# Antibody Fv substitutions against a Streptococcus suis regulatory protein

Target, a regulatory protein from Streptococcus suis: MNHLIVREHNSLFKIMFQDIFYISTDQENPRILNIITSDHVYRKYGSLKDIEIEAFLTFTRCHRKFLVNLEKVLSIDKQNRKLIFKNKNIRSIECSRRNFKKVEQIWDSI

Starting Fv, with heavy (HC) and light (LC) chains each numbered sequentially: VH: EVQLVESGGGLVQPGGSLRLSCAASGFTYSDDDFHWVRQAPGKGLEWVASIFTDLGDSYYADSVKGRFTISADTSKNTAYLQMNSLRAEDTAVYYCARLGDVIYFAYWGQGTLVTVSS VL: DIQMTQSPSSLSASVGDRVTITCRASQSVGDLLAWYQQKPGKAPKLLIYSASSLQSGVPSRFSGSRSGTDFTLTISSLQPEDFATYYCQQNDKYPLTFGQGTKVEIK

In silico complex, binder last:
């Protein structure tokens, strides 16, 4: 599988994994996922655990609330444990202390 | 076969405490969520609390916030609702529920009755 | 908080009747609305999810629809086993909220 299907109103969208910067849980409902791309934030209900299992080649768990595409990360701020994306319009995200060493190791090797 | 079984209901005086349990069995994935929904006699459904163990998050209705605590023991596939400072308006059947594949309450237990009365 | 207003509170109907129950959200919830059926002494049962999708094992006489913040549950031909109380529930934002219920009684 190389994509997600998202419904917004009366439309279906095919969102390729390679176009996704990160996926986060929604602030008001933890089973609604925000899917961040360069030009739109899609909403899809589901869990990060399920996407992490199905798309493990593309996404890495960097925080209990984030899955990140490390191919999209330009730099890592080690002081603040933030992942800074190649696209400046995409907000940096925090990596948890527990996940940070793993994330650095993967990012360095890809 | 998926099953949710509540226990721990009973009669308790106002200001008292009670702990409900919800034992889950037959699920093919880890216990990632548990929910409590209550129904006062002759009344409608009211969501009470939710726990998402995969995220470490808990959510509470305003009516119970600060008095009730939801928790889970994933090794036992069991959730708990600790109810403190009980009031007469907490009298209800308490249902345990879990989300299904469609992320709505697809699974419900039989309910356990909590009566708060002098 | 999102309030769900259900109408009517109760109705009487005969076997074979078309029954319509409505639910209005106080703000947009998109399609994130469920319908539950509850019979006396029993736990609720999920009928419809995502406003219009039938849960597995639910008869095709049940259907759901949305127009803006207004949601409709329809039973096309009421059967004896359909006499129950029906609840809508929004699943867009915590706190999750239910409508007050609609009791469908035999005429």
């Amino acid at each position: 599988m190389n994509h997600l299907i998202v419904r917004e109103h009366n439309s279906l969208f095919k969102i390729m994994f390679q176009d996704i910067f990160y996926i986060s849980t929604d602030q008001e409902n933890p089973r609604i996922l925000n899917i961040i791309t360069s030009d739109h934030v899609y909403r899809k209900y589901g869990s990060l655990k399920d996407i992490e299992i199905e798309a493990f080649l593309t996404f890495t768990r960097c925080h209990r609330k984030f899955l990140v595409n490390l191919e999209k990360v330009l730099s890592i701020d080690k002081q603040n444990r933030k992942l800074i994306f190649k696209n400046k319009n995409i907000r940096s995200i925090e990596c948890s202390r527990r996940n940070f060493k793993k994330v650095e190791q993967i990012w360095d090797s890809i | 076969e998926v099953q949710l079984v509540e226990s721990g209901g009973g009669l308790v005086q106002p200001g008292g405490s009670l702990r409900l349990s919800c034992a889950a069995s037959g699920f093919t994935y880890s216990d990632d969520d548990f929910h409590w929904v209550r129904q006062a006699p002759g009344k409608g459904l009211e969501w009470v609390a939710s726990i998402f163990t995969d995220l470490g998050d808990s959510y509470y209705a305003d009516s119970v916030k600060g008095r009730f605590t939801i928790s889970a023991d994933t090794s036992k596939n069991t959730a708990y609702l600790q109810m403190n400072s009980l009031r007469a308006e907490d009298t209800a059947v308490y249902y345990c529920a879990r989300l299904g594949d469609v992320i709505y309450f697809a699974y419900w237990g039989q309910g356990t009755l909590v009566t708060v009365s002098s | 908080d999102i309030q769900m207003t259900q109408s009517p509170s109760s109705l009487s109907a005969s076997v074979g009747d078309r029954v319509t129950i409505t639910c209005r959200a106080s703000q947009s919830v998109g399609d994130l609305l469920a319908w539950y059926q509850q019979k006396p002494g029993k736990a609720p049962k999920l009928l419809i999810y995502s406003a219009s999708s039938l849960q597995s094992g639910v008869p095709s006489r049940f259907s759901g629809s949305r127009s803006g913040t207004d949601f409709t549950l329809t039973i096309s031909s009421l059967q004896p086993e359909d006499f129950a109380t029906y609840y809508c529930q929004q699943n867009d934002k915590y706190p999750l909220t239910f409508g007050q219920g609609t009791k469908v009684e035999i005429k």

Every complex described here is a computed model, and every outcome is a prediction drawn from those models, with nothing measured.

## The HC loops around target P30 and R31

HC L55→M is expected to hurt badly. In the starting design this CDR-H2 leucine rests against target T25 and P30 and has a backbone hydrogen bond to target R64. With methionine, the complex cannot be modeled reliably, so there are no new contacts to compare. Both side chains are hydrophobic, which suggests that leucine's compact, branched shape matters here. The starting design remains the parent sequence, the best so far and the basis for the next mutant.

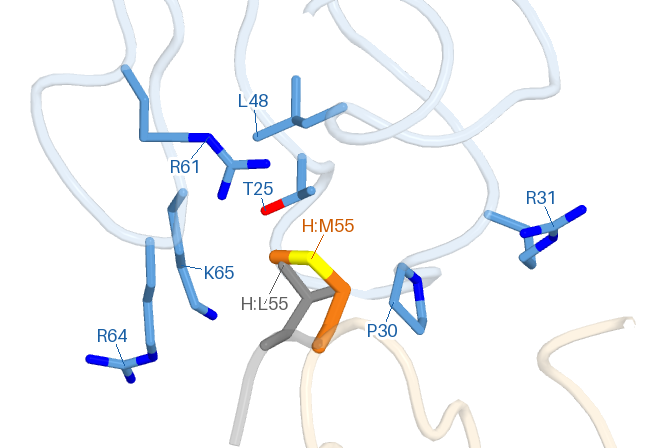
HC L55→M near target T25, P30 and R64, with the old side chain in gray, the new one in orange and target residues in blue. Only one of the repeated predictions is pictured each time, with dashes for its possible hydrogen bonds; a bond that most other predictions lack is treated as absent in the text.

HC F52→W is also expected to hurt severely, and it is discarded. The CDR-H2 phenylalanine lies against target P30 and R31, where a flat ring can cover the proline ring and part of the arginine side chain. The tryptophan mutant has no dependable placement on the target. Its larger ring system may be harder to accommodate, although no specific clash can be identified.

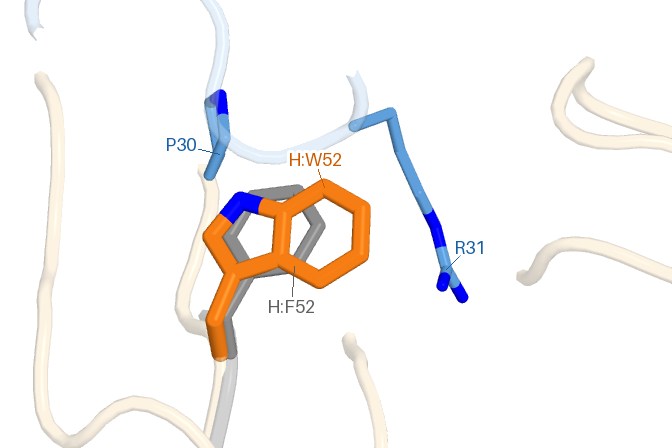
HC F52→W beside target P30 and R31.

HC D33→E is expected to help, and this mutant becomes the parent sequence. The CDR-H1 aspartate has no consistent contact with the target, whereas glutamate just reaches target R31. One extra methylene plausibly carries the negative charge closer to the arginine's positive charge. The contact is faint, so it offers only a tentative explanation.

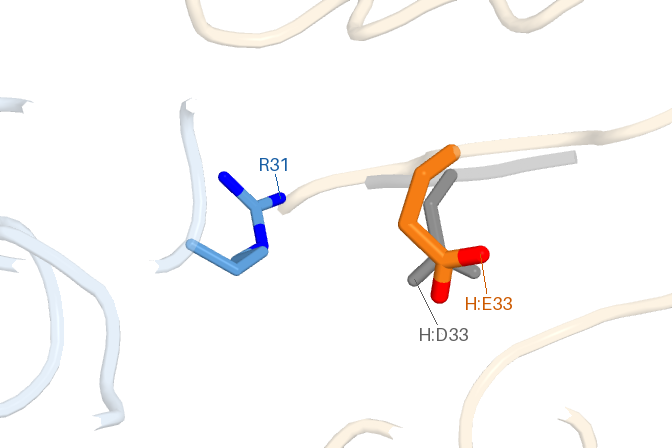
HC D33→E with target R31.

Together, HC S30→I/L55→F are expected to hurt a great deal. In the parent sequence, HC S30 hydrogen bonds to target K49, and HC L55 sits against target T25 and P30. The mutant yields no trustworthy bound arrangement. Isoleucine lacks serine's hydroxyl, and phenylalanine puts a broad, rigid ring in the leucine's place. Either could be responsible, and neither is kept.

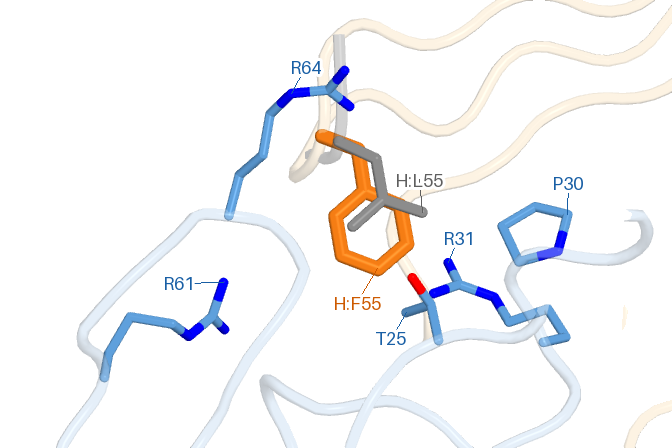
HC L55→F among target T25, P30, R31, R61 and R64.

## CDR-H2 and CDR-L3 along the target's E28–R31 loop

The mutant HC Y59→W/LC D92→N is expected to help, and both substitutions enter the parent sequence. HC Y59 contacts target P30, while the broader tryptophan covers target E28 as well. In CDR-L3, the salt bridge from LC D92 to target R43 becomes a hydrogen bond from the neutral asparagine. Wider coverage of the target loop is a plausible source of the gain, but this mutant cannot divide the credit between its substitutions.

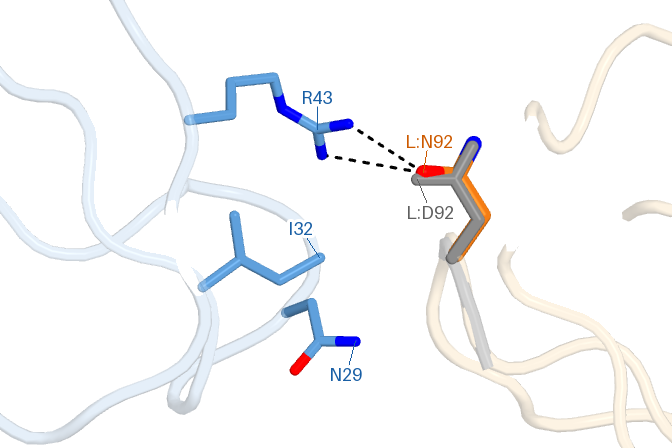
LC D92→N near target N29, I32 and R43.

HC F52→D is expected to hurt heavily and is dropped. The ring that lies against target P30 and R31 is gone, and the model no longer settles on a reliable complex. An acid next to an arginine might look attractive, but aspartate offers very little nonpolar surface to the proline. The likely lesson is that this position needs packing more than it needs a complementary charge.

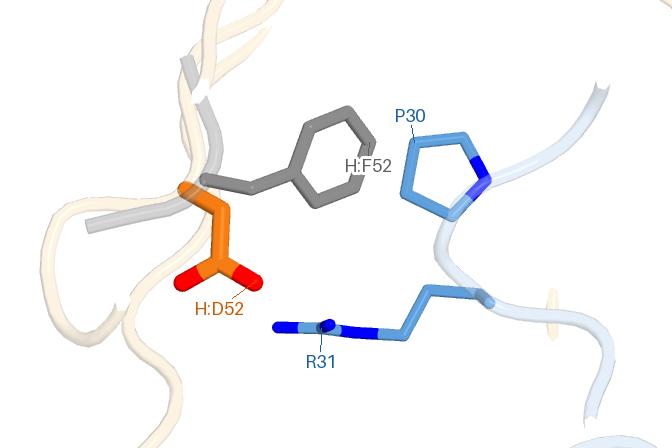
HC F52→D with target P30 and R31, the mutant superimposed on the pose of the parent sequence.

## CDR-H3 and the target's Y45–D50 stretch

With HC L99→R/I103→L, the change is expected to help, and the pair is carried forward. HC L99 only grazes target R31. Arginine in its place forms a salt bridge with target D50, though it also brings a positive charge close to that same R31. HC I103 rests on target Y45, and leucine keeps this contact, adds a backbone hydrogen bond to it and extends to target G46.

The surroundings adjust too. HC E33 gains a salt bridge with target R31, HC Y104 meets target Y45, and LC L32 meets target I32, while HC D57 loses its salt bridge with target R64. A closer fit across several loops seems to outweigh the like-charge pairing, which the nearby HC acids may soften. Neither substitution is tested alone.

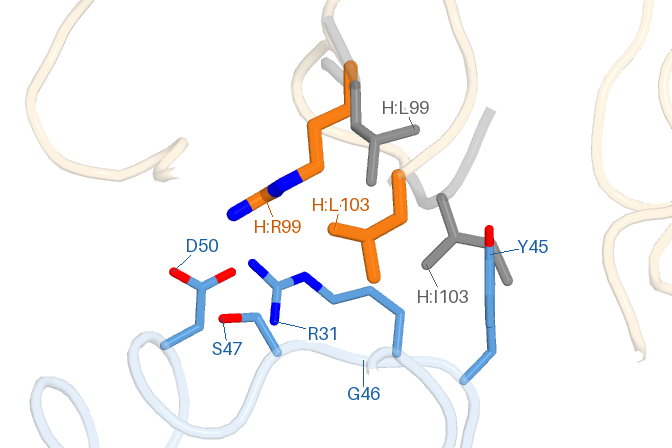
HC L99→R/I103→L with target R31, Y45, G46, S47 and D50, the earlier binder superimposed on the new pose.

## CDR-H1 and CDR-H2 near target P30, R31 and K49

HC D54→I/L55→Y is expected to hurt substantially, so the parent sequence stands. HC D54 forms a salt bridge with target R31, whereas isoleucine leans against target K49. Tyrosine at HC 55 retains the leucine's contacts with target T25 and P30, reaches target L48, and hydrogen bonds to target R31 and the L48 backbone.

Despite these additions, the binder shifts. LC K93 stops packing against target E28, and LC Y94 loses its main-chain hydrogen bond with that residue. The missing charge, the added bulk or both may dislodge the Fv, so richer local contacts need not mean a better interface.

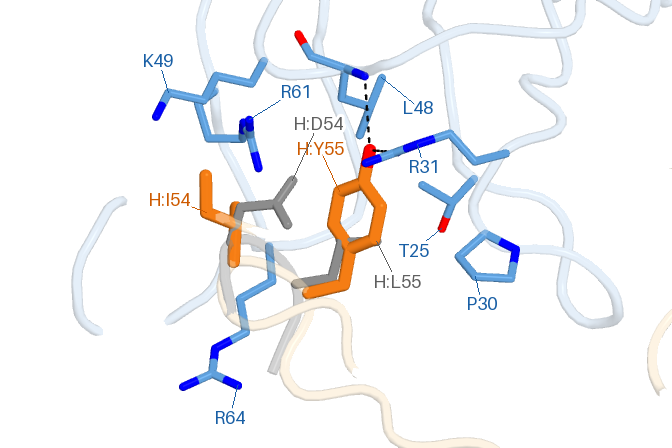
HC D54→I/L55→Y among target T25, P30, R31, L48 and K49.

HC S30→K/E33→D is expected to hurt and is not adopted. Serine at HC 30 brushes target D50, and lysine makes only glancing contact with target K49 and D50. Aspartate at HC 33 preserves the salt bridge with target R31, but HC R99 loses its own with target D50. The result agrees with the earlier preference for glutamate at HC 33, although placing a lysine near target K49 could also contribute.

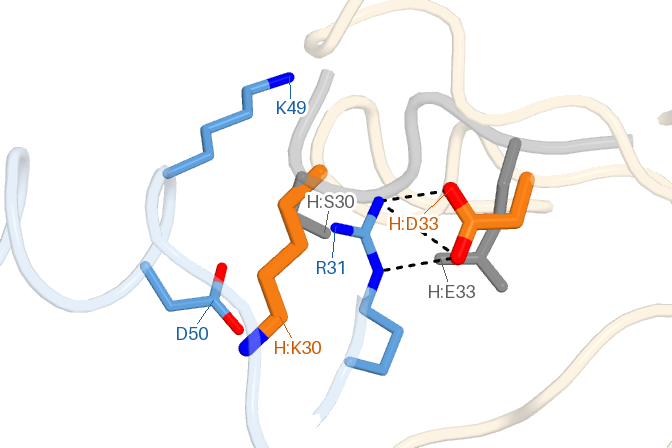
HC S30→K/E33→D with target R31, K49 and D50.

The single substitution HC W59→F is expected to hurt, and tryptophan stays. Tryptophan spans target E28 and P30, while phenylalanine covers only P30, as the original tyrosine does. Elsewhere, LC N91 gains a hydrogen bond to target Y45, and the salt bridge between HC R99 and target D50 disappears. Across the three aromatic residues tried, the larger indole appears best suited to this stretch of the target loop.

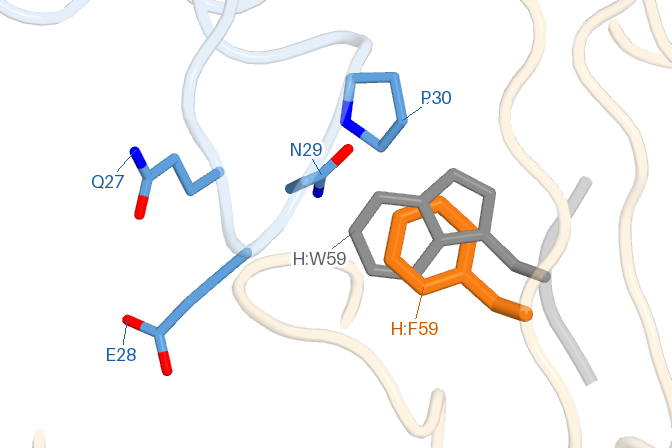
HC W59→F alongside target Q27, E28, N29 and P30.

HC F52→L is expected to hurt as well, leaving the parent sequence unchanged. Leucine still contacts target P30 and R31, as phenylalanine does, but both HC W59 and LC K93 lose their packing against target E28. In exchange, HC D54 meets target K49, LC N91 hydrogen bonds to target Y45, and HC R99 no longer sits close to target R31.

The penalty is milder than with aspartate or tryptophan. This suggests that a hydrophobic side chain of moderate size does part of the job, while the phenyl ring best matches the surface.

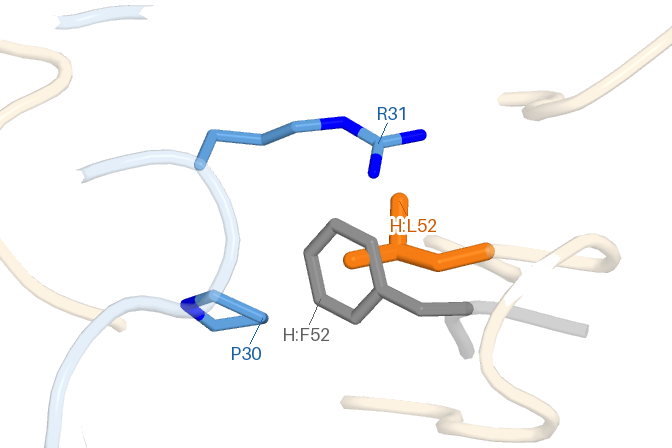
HC F52→L beside target P30 and R31.

HC D32→N/D54→Y is expected to hurt sharply and is set aside. In the parent sequence, HC D32 forms a salt bridge with target K49, and HC D54 forms one with target R31. Asparagine makes no lasting contact, and tyrosine lands on target I84 and S92 as the Fv adopts a different pose. Removing both negative charges probably weakens the attraction that locates the HC on this basic patch, though tyrosine's bulk may also play a part.

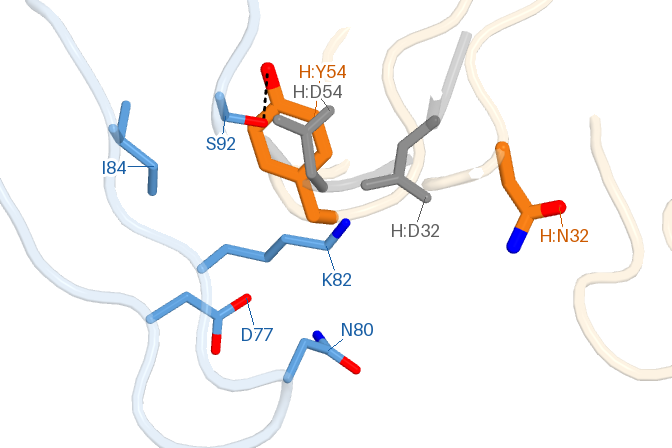
HC D32→N/D54→Y with target D77, N80, K82, I84 and S92, the earlier binder superimposed on the new pose.

## The LC beside target I32 and Y45

LC N92→Y is expected neither to help nor to hurt appreciably, and the parent sequence keeps asparagine. Both residues make a backbone hydrogen bond to target N29, and tyrosine also lays its ring against target I32. A bond made through the backbone can survive a change of side chain, which may explain the tolerance. The added packing brings no evident benefit.

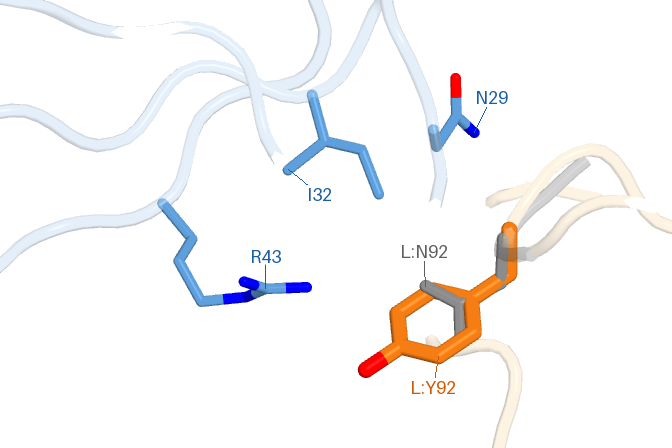
LC N92→Y near target N29, I32 and R43.

LC L32→I is expected to help, and it joins the parent sequence. The CDR-L1 leucine touches target I32 and Y45, while isoleucine retains only the tyrosine contact. LC N91 now both packs against target Y45 and hydrogen bonds to it. Farther away, HC D54 switches its salt bridge from target R31 to R61, and LC K93 loses its packing and salt bridge with target E28.

Isoleucine branches closer to the backbone, which may let the LC settle differently around target Y45. With gains and losses this mixed, the contacts do not fully explain the outcome.

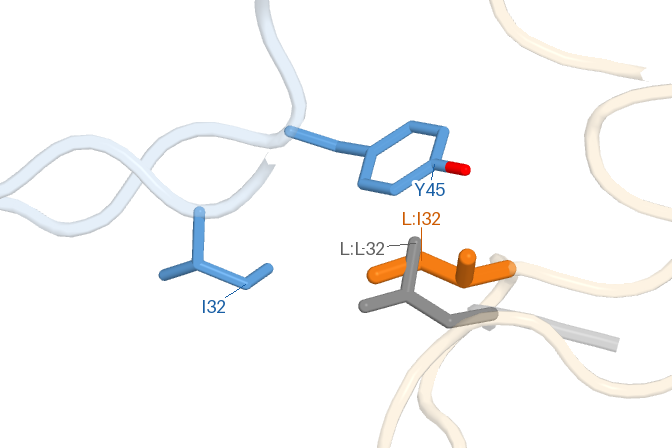
LC L32→I with target I32 and Y45.

## CDR-H2 between target P30 and K65

HC F52→W/D57→Q is expected to hurt greatly, and neither substitution is retained. Here tryptophan does lie against target P30 and R31, like phenylalanine. Glutamine gives up the aspartate's salt bridge with target K65 and only skims target Q27 and P30.

HC D32 loses its packing against target K49, HC D54 its salt bridge with target R61, and HC L55 its contact with target T25. New hydrogen bonds link the HC D54 backbone to target R64, HC R99 to target Y45, and LC R66 to the backbone of target H9. Tryptophan alone is already strongly disfavored in the starting design, so its bulk may drive this rearrangement. The separate cost of losing HC D57 is unknown.

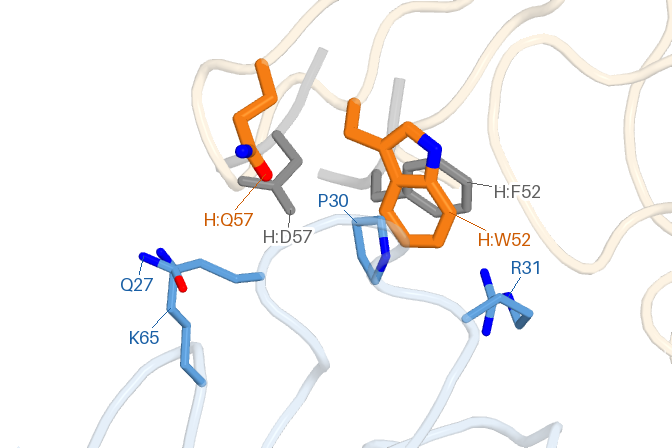
HC F52→W/D57→Q with target Q27, P30, R31 and K65.

## The whole interface

The best design carries HC D33→E/Y59→W/L99→R/I103→L and LC L32→I/D92→N. Relative to the starting design, these substitutions together are expected to help greatly, and the interface is modeled with confidence.

Final sequence: VH: EVQLVESGGGLVQPGGSLRLSCAASGFTYSDDEFHWVRQAPGKGLEWVASIFTDLGDSWYADSVKGRFTISADTSKNTAYLQMNSLRAEDTAVYYCARRGDVLYFAYWGQGTLVTVSS VL: DIQMTQSPSSLSASVGDRVTITCRASQSVGDILAWYQQKPGKAPKLLIYSASSLQSGVPSRFSGSRSGTDFTLTISSLQPEDFATYYCQQNNKYPLTFGQGTKVEIK

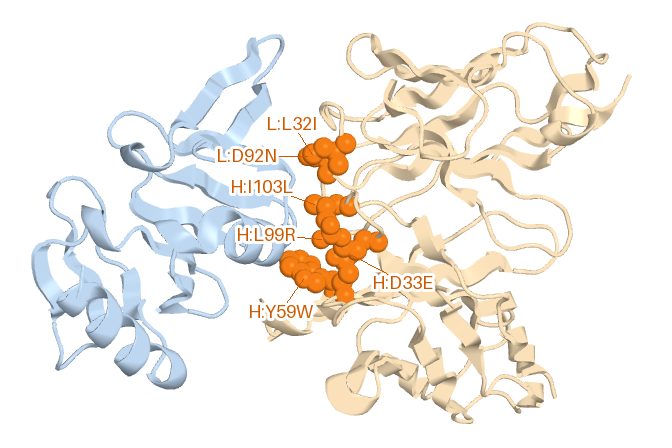
The whole final complex, with the target in pale blue, the binder in pale orange and side chains that differ from the start as orange spheres.

The predictions favor closely fitted nonpolar side chains around target P30: phenylalanine at HC 52, leucine at HC 55 and tryptophan at HC 59, accompanied by LC Y94. A second cluster surrounds target Y45, built from HC L103, HC Y104, LC I32 and the hydrogen-bonding LC N91. Shape appears to matter here, since even exchanging leucine for its isomer at LC 32 changes the outcome. LC 92 bonds through its backbone and accepts either asparagine or tyrosine.

Around these clusters, the models favor acids facing the target's basic residues. HC D32 and E33 pair with target R31, HC D54 with target R61, and HC D57 with target K65. HC R99 supplies the opposite charge for target D50. Apart from HC 33, the evidence for these charged positions comes from paired substitutions.

The predictions argue against enlarging, shrinking or charging HC F52, replacing HC L55 with methionine, and reducing the ring at HC 59. They also disfavor every combination tried that puts an aromatic residue at HC 55 or neutralizes HC D32, D54 or D57, even when new contacts form in return.